The target was an archaeal tyrosine-type recombinase/integrase, or one domain of it, with the sequence: MKLFFSDVLKDPFDLKKIPLKKKEKNLPRVMSKEKIKLILNLCFNLKHRLVVKLLYSSGLRLQELVDLKREDIDFDRSLINVRKGKGKKDRVTLFSDSLKNDLLKYYSTNEFKTKYLFEGRKGKYSKKSVQEILKKLGKNIGIKVTPHMIRHSFATHLLEAGTDIRYIQKLLGHSD

The starting design was a 70-residue minibinder with the sequence: MSLKEMLAAFKASQAQDRKNAREAVKEVARMKGLSPKEARALVKSKMAEAKRYQDGDLKAFKKYLRRLAQ

Here is the predicted structure of the unmutated complex.
Amino acid sequence: MKLFFSDVLKDPFDLKKIPLKKKEKNLPRVMSKEKIKLILNLCFNLKHRLVVKLLYSSGLRLQELVDLKREDIDFDRSLINVRKGKGKKDRVTLFSDSLKNDLLKYYSTNEFKTKYLFEGRKGKYSKKSVQEILKKLGKNIGIKVTPHMIRHSFATHLLEAGTDIRYIQKLLGHSD
Amino acid sequence: MSLKEMLAAFKASQAQDRKNAREAVKEVARMKGLSPKEARALVKSKMAEAKRYQDGDLKAFKKYLRRLAQ
């Protein structure tokens, strides 16, 4: 919040910038907001765009994404009930108006055979299918993209925007 | 969910596609060093890959609404 870099970076002699360069060189797993935006802007397949938005703006884990059921989405409160199963605690996360519009269009244009939001040939979407979608989208911009990278980038971007880390942990379901 | 809300969401999603395409042309040209013509061609190709779902969306939407009304 209040860190004023001008005084630190203006030190009369030389080496005060080196730590900042080292940190910049060691950010290999966080995608920039610009790259996330470009992936989304190039993604015209509605189902694939929903996958990216749920990982990024709602912070779902890969397993949670493939297990997500349509009944878990509360459009009136713009909430997603993320079900853990087997002794783990459920959590609630949020979604944006743009995600809401895409979800409503998807509900009205897709013929569902199961209760799952994303369906493959044998029922719910496989984790592999999601990974392949992201790999293809990443090729469009010359980078390797994984579900973990997108989710991690969301968490990092929230932290950089000044969001309370306890709220971020609650939203993402981190116990620490 | 009312019919009015569903129609508004459908139209908003389509409008977002057009906005996304315009932004993507600018971003791709800058990021990849492409001419405006090359950037538009790339974005157009990505839209075409998705078009089979988009061409049928209105029919699917109408079918969904008829089922909802019964």

The site was largely helical, with a nonpolar patch (Leu38, Leu42, Ile141 and the loop residue Phe44) and a more polar stretch (Asn101, Lys105, Ser108, Thr109 and Glu111). The binder laid two helices across both regions. All structures and effects on binding were computed, and none was measured experimentally. Each candidate was made from, and compared with, the best design up to that point, called the template.

The first candidate had glutamate in place of Ala9, serine in place of Lys32 and tyrosine in place of Lys63, and was predicted to bind far worse. In the template, Ala9 lay against target Asn101 and Leu104, Lys32 hydrogen-bonded to the backbone of target Asn140, and Lys63 paired with target Glu111. The candidate could not be placed reliably, so the loss could not be traced to any one change.

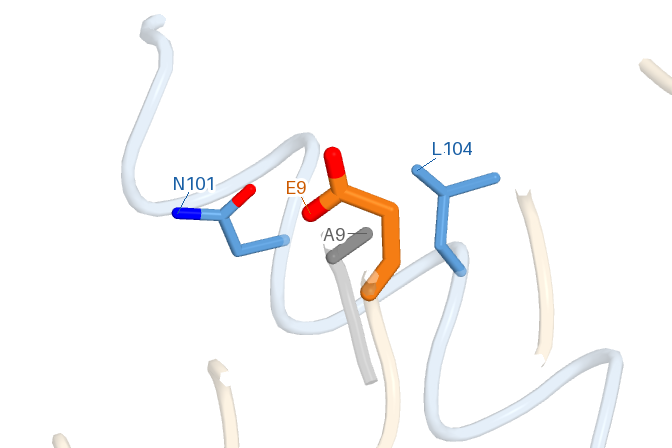
Glutamate (orange) in place of binder Ala9 (gray), with target Asn101 and Leu104 in blue. The close-ups each come from a single predicted structure, whose polar contacts are dashed; the text goes by what most predictions agree on, which may be fewer bonds.

Isoleucine in place of Ala9, on its own, was predicted to impair binding severely. This first-helix position kept target Leu104 and exchanged Asn101 for Lys105, while binder Met6 and Ala12 lost contacts and Ser13 switched hydrogen-bond partners. A bulky, branched side chain may have kept the helix from sitting as closely as alanine allowed.

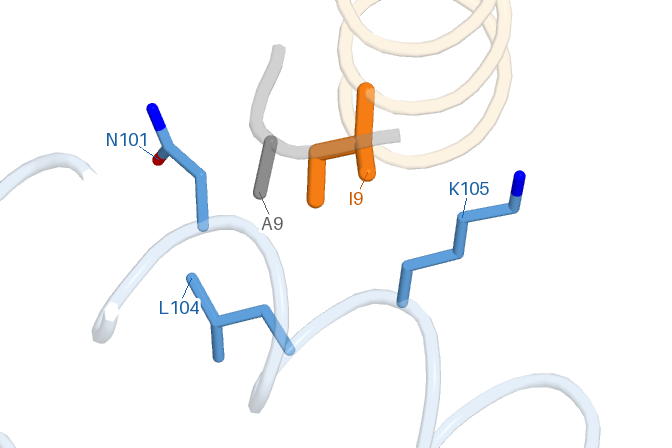
Isoleucine in place of binder Ala9, beside target Asn101, Leu104 and Lys105.

A candidate with tyrosine in place of Ser13 and threonine in place of Asn20 greatly underperformed in silico. Ser13 had hydrogen-bonded to target Asp102 and touched Lys105, while Asn20 had rested on target Asn41. The ring may have been too large for the serine's space, but no dependable pose emerged to support this.

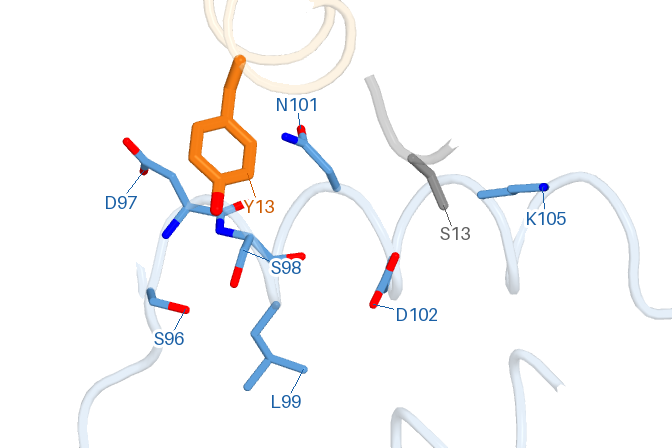
Tyrosine in place of binder Ser13, overlaid on the template's pose near target Asn101, Asp102 and Lys105.

Proline in place of Ala9, leucine in place of Phe10 and leucine in place of Ala60 were together predicted to be strongly deleterious. Phe10 had covered target Lys105 and Thr109, and Ala60 had met the same threonine from the second helix. The new pose was uncertain. Proline tends to disrupt helices, although either leucine could also have contributed.

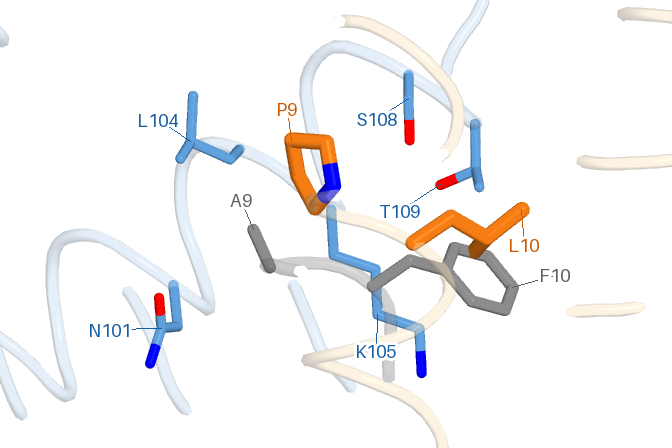
Leucine in place of binder Phe10 and proline in place of Ala9, near target Leu104, Lys105 and Thr109.

With leucine in place of Lys32, tyrosine in place of Phe61 and asparagine in place of Tyr64, predicted binding was far worse. Leu32 could not make the lysine's hydrogen bond and met target Leu38 instead. Both original rings had leaned on target Ser108, whereas Tyr61 only grazed it and Asn64 bonded to its backbone. The binder shifted, and its Met6, Ala9 and Ala12 lost contacts that gains elsewhere apparently did not offset.

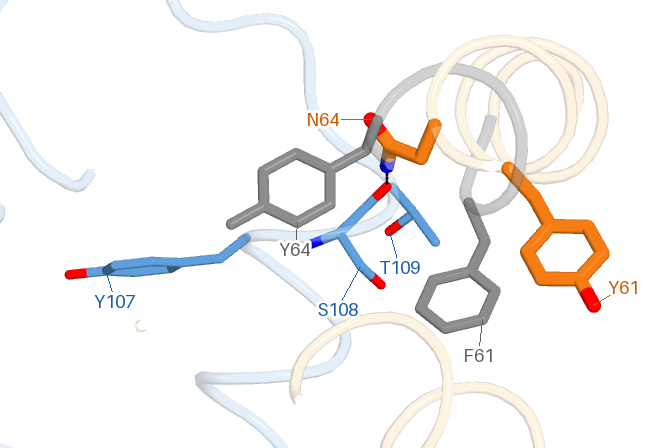
Asparagine in place of binder Tyr64 and tyrosine in place of Phe61, with target Tyr107, Ser108 and Thr109.

Histidine in place of Ala12 was predicted to impair binding greatly. It retained the first helix's contact with target Asn101 and added a hydrogen bond to that residue, so the contacts did not explain the result.

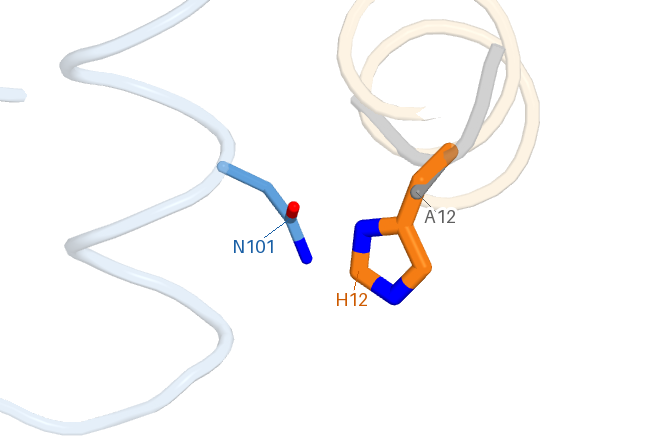
Histidine in place of binder Ala12, next to target Asn101.

The candidate with lysine in place of Glu27 was predicted to bind worse. From late in the first helix, the glutamate had formed a salt bridge with target Lys37, hydrogen-bonded to Asn41 and touched Leu38. Lysine kept only the last of these, and binder Val43 lost target Phe44. The missing polar contacts, and perhaps repulsion from Lys37, were plausible causes.

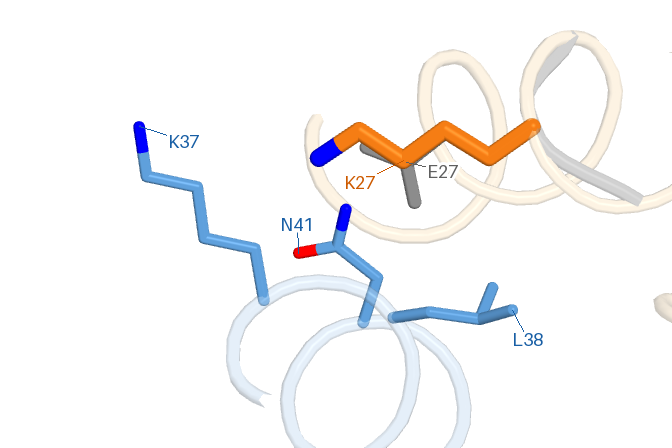
Lysine in place of binder Glu27, with the template overlaid on the new pose near target Lys37, Leu38 and Asn41.

Glutamine in place of Ser13, phenylalanine in place of Met31 and valine in place of Tyr64 gave a candidate that underperformed badly in silico. The changes spanned the interface, from the serine's bond with target Asp102 to the methionine's fit against target Leu38 and Ile141, and removed a ring from target Ser108. No trustworthy pose was obtained, and their effects could not be separated.

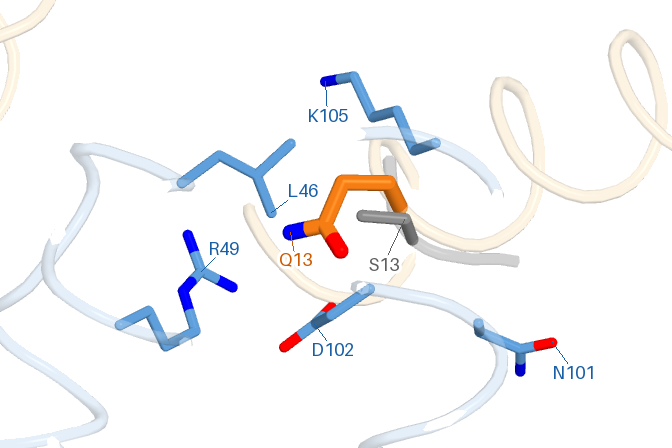
Glutamine in place of binder Ser13, among target Arg49, Asn101, Asp102 and Lys105.

Another candidate combined leucine in place of Ala12, isoleucine in place of Ala24 and histidine in place of Glu49, and was predicted to bind much worse. Ala12 had sat against target Asn101 and Ala24 against target Asn41 and Leu42, while Glu49 had no stable partner. Enlarging two contacting alanines may have crowded the interface, though the pose was too uncertain to tell.

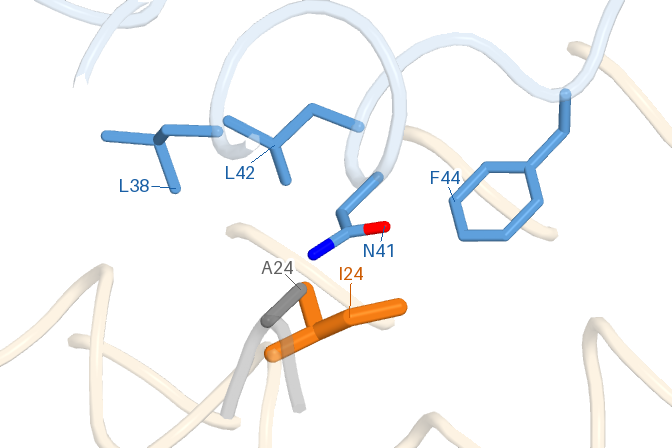
Isoleucine in place of binder Ala24, with target Leu38, Asn41, Leu42 and Phe44.

Glutamine in place of Glu27 was predicted to improve binding. The amide kept the contacts with target Leu38 and Asn41, and traded the Lys37 salt bridge for a hydrogen bond to the backbone of target Glu34. Glutamine matches glutamate in size but is neutral and can donate hydrogen bonds, which probably suited this spot. This candidate became the template.

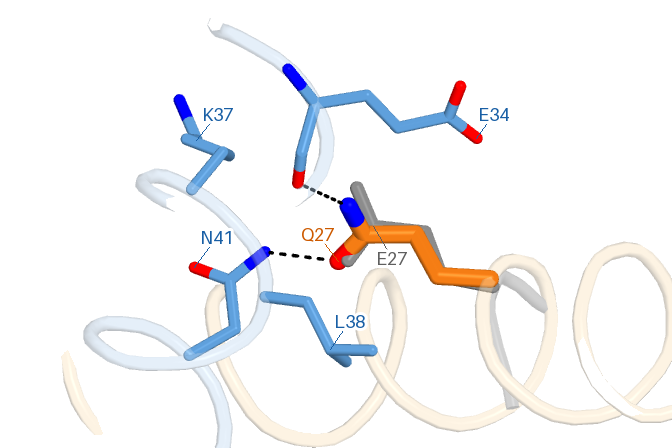
Glutamine in place of binder Glu27, beside target Glu34, Lys37, Leu38 and Asn41.

Arginine in place of Lys32 was predicted to be neutral and was not kept. In this template the lysine, at the end of the first helix, only brushed target Asn140 and Ile141, and arginine likewise skimmed Asn140. Exchanging two basic residues at so marginal a contact seemed to matter little.

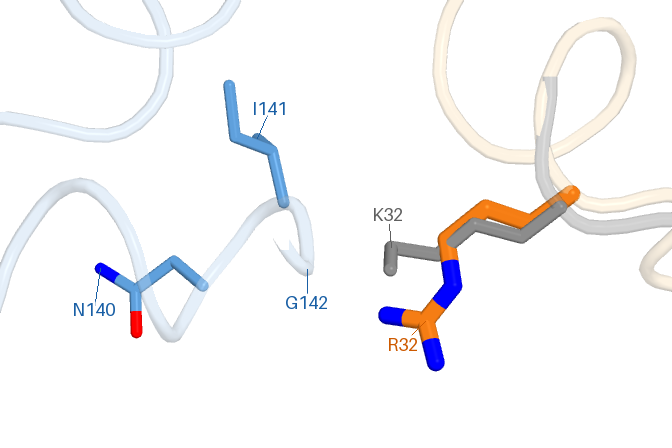
Arginine in place of binder Lys32, near target Asn140, Ile141 and Gly142.

A candidate with alanine in place of Phe10 and tryptophan in place of Phe61 outperformed the template in silico. Ala10 gave up target Lys105 and Thr109, while Trp61 stayed on target Ser108. The binder moved, so that its Met1 and Met6 lost contacts, Val28 reached target Ile141, and Glu49 and Tyr53 settled on target Phe44. Fuller coverage of the nonpolar patch may have driven the gain. Both changes were carried forward.

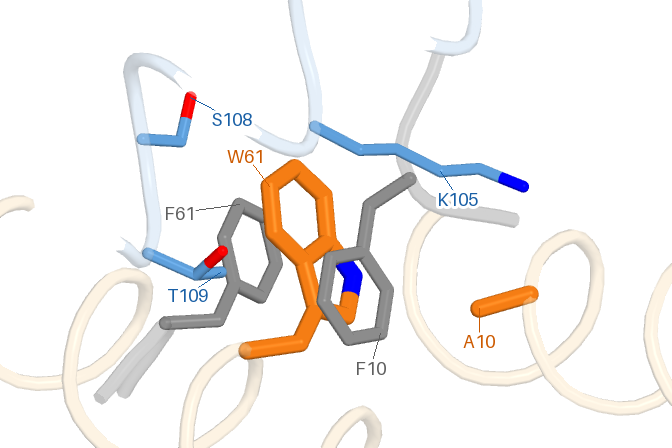
Tryptophan in place of binder Phe61 and alanine in place of Phe10, with target Lys105, Ser108 and Thr109.

Glutamate in place of Gln27 with phenylalanine in place of Tyr64 was predicted to be highly deleterious. The pose shifted, but the positions still met target Leu38 and Ser108 respectively, so the contacts revealed little. The earlier preference for glutamine suggested that the reversion contributed, and losing the tyrosine hydroxyl may have done so too.

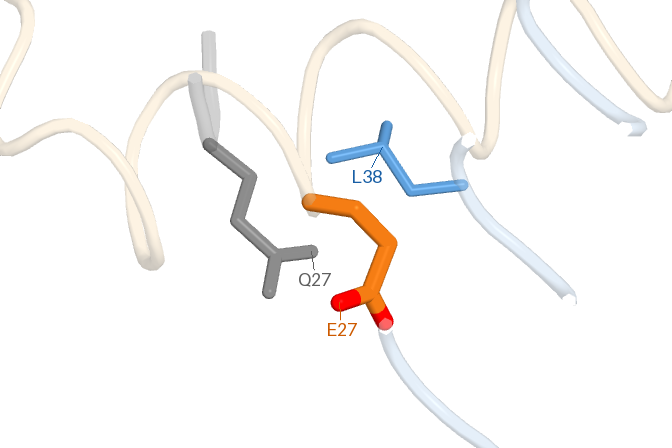
Glutamate in place of binder Gln27, beside target Leu38.

With arginine in place of Gln27 and leucine in place of Ala50, predicted binding was essentially unchanged. Arg27 kept target Leu38 and formed a salt bridge with Glu34, while Leu50, in the second helix, stayed on target Phe44. Either both changes were tolerated or their effects cancelled, and the template was retained.

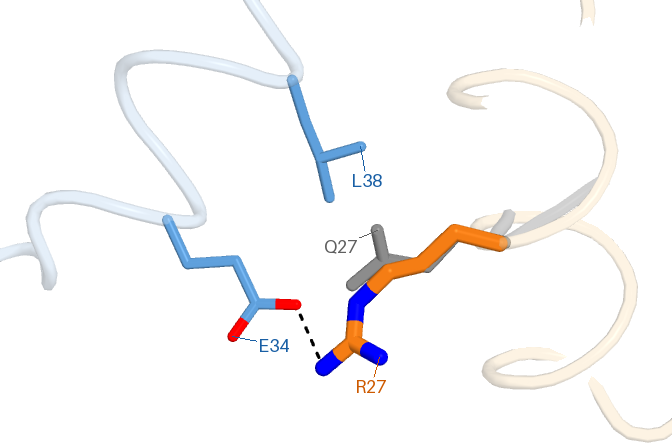
Arginine in place of binder Gln27, with target Glu34 and Leu38.

Histidine in place of Glu49 and lysine in place of Tyr64 were predicted to impair binding sharply. His49 remained on target Phe44, and Lys64 kept target Ser108 while bonding to the backbone of Tyr107 and Asn110. Further polar contacts appeared, although binder Val28 lost target Ile141. The contacts did not readily explain so large a decline, but removal of the tyrosine was one possible cause.

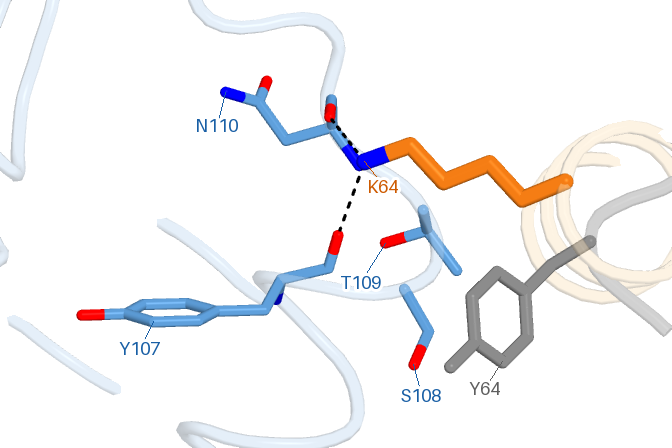
Lysine in place of binder Tyr64, alongside target Tyr107, Ser108, Thr109 and Asn110.

A candidate bearing glutamate in place of Val25, methionine in place of Lys32 and phenylalanine in place of Lys46 was predicted to bind far worse. Val25 had touched target Leu42, Lys32 had made only glancing contacts, and Lys46 had hydrogen-bonded to target Asn140. A charge at the nonpolar patch could have been costly, but without a reliable pose this remained conjecture.

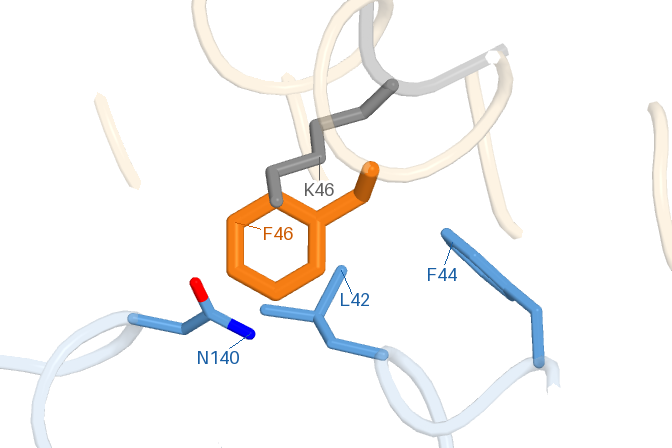
Phenylalanine in place of binder Lys46, overlaid on the template's pose near target Leu42, Phe44 and Asn140.

Phenylalanine in place of Ala10, isoleucine in place of Ala50 and histidine in place of Trp61 were together predicted to be beneficial. Phe10 regained target Lys105 and Thr109, Ile50 offered target Phe44 a larger nonpolar surface, and His61 hydrogen-bonded to target Ser108, where tryptophan had simply rested. In the shifted pose, binder Asp17 paired with target Arg49 and Lys105, and Ser13 bonded to that lysine, while contacts with target Asn140 and Ile141 were lost. A better match to both regions was a likely explanation, though no single change could be credited. All three entered the template.

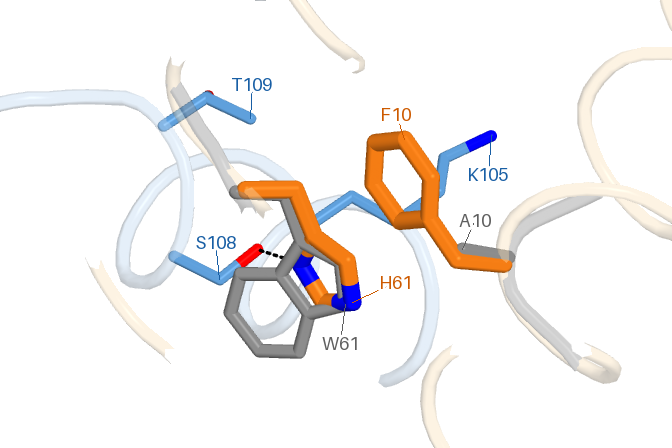
Histidine in place of binder Trp61 and phenylalanine in place of Ala10, with the earlier binder overlaid on the new pose near target Lys105, Ser108 and Thr109.

Glutamate in place of Ser45 with valine in place of Ile50 performed much like the template in silico, and neither was adopted. Position 45 had no consistent partner before or after, and valine preserved the contact with target Phe44 amid small packing changes elsewhere. A smaller branched side chain appeared sufficient there.

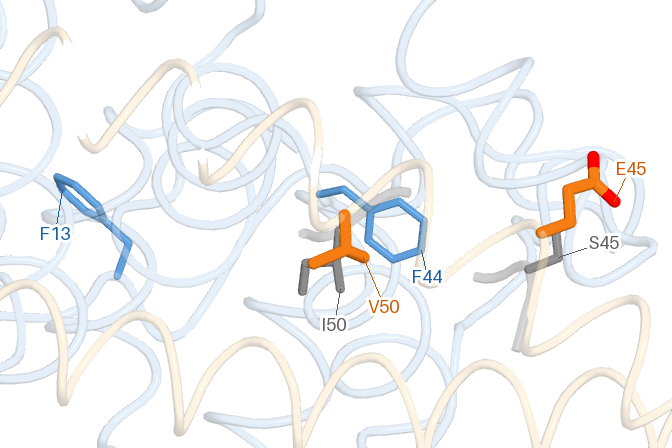
Valine in place of binder Ile50 and glutamate in place of Ser45, with target Phe13 and Phe44.

The best design overall had glutamine in place of Glu27, isoleucine in place of Ala50 and histidine in place of Phe61. It was predicted to bind far better than the starting design, through a confidently modelled interface, and had the sequence: MSLKEMLAAFKASQAQDRKNAREAVKQVARMKGLSPKEARALVKSKMAEIKRYQDGDLKAHKKYLRRLAQ

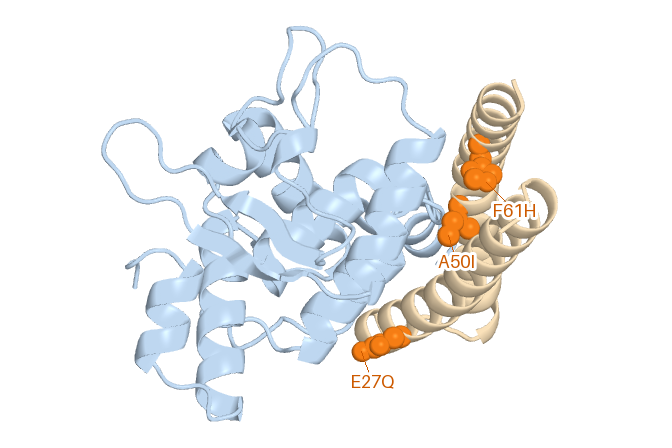
The final complex, with the target in pale blue, the binder in pale orange and side chains that differ from the start as orange spheres.

Taken together, the predictions favored a binder that covered the target's nonpolar patch and complemented the polar surface beside it. Target Phe44 was surrounded by binder Ala21, Lys46, Glu49, Tyr53 and an aliphatic residue at position 50, either isoleucine or valine. Target Leu38 was met by Val28, Met31 and Gln27, the only residue whose predicted benefit was isolated, while binder Lys32 reached the backbone of target Leu15 and Ile18. On the polar side, the favored design placed Phe10 over target Lys105 and Thr109, an acidic Asp17 against target Arg49 and Lys105, a hydrogen-bonding His61 and the Tyr64 ring at target Ser108, and basic Lys63 and Arg67 at target Glu111.

The predictions argued against isoleucine at binder position 9, histidine at 12 and lysine at 27. Enlarging Ser13 or Ala24 and replacing Tyr64 were also disfavored, although these were tested only alongside other changes. Small side chains seemed safest where the first helix approached the target closely, and an added hydrogen bond or salt bridge did not by itself ensure better predicted binding.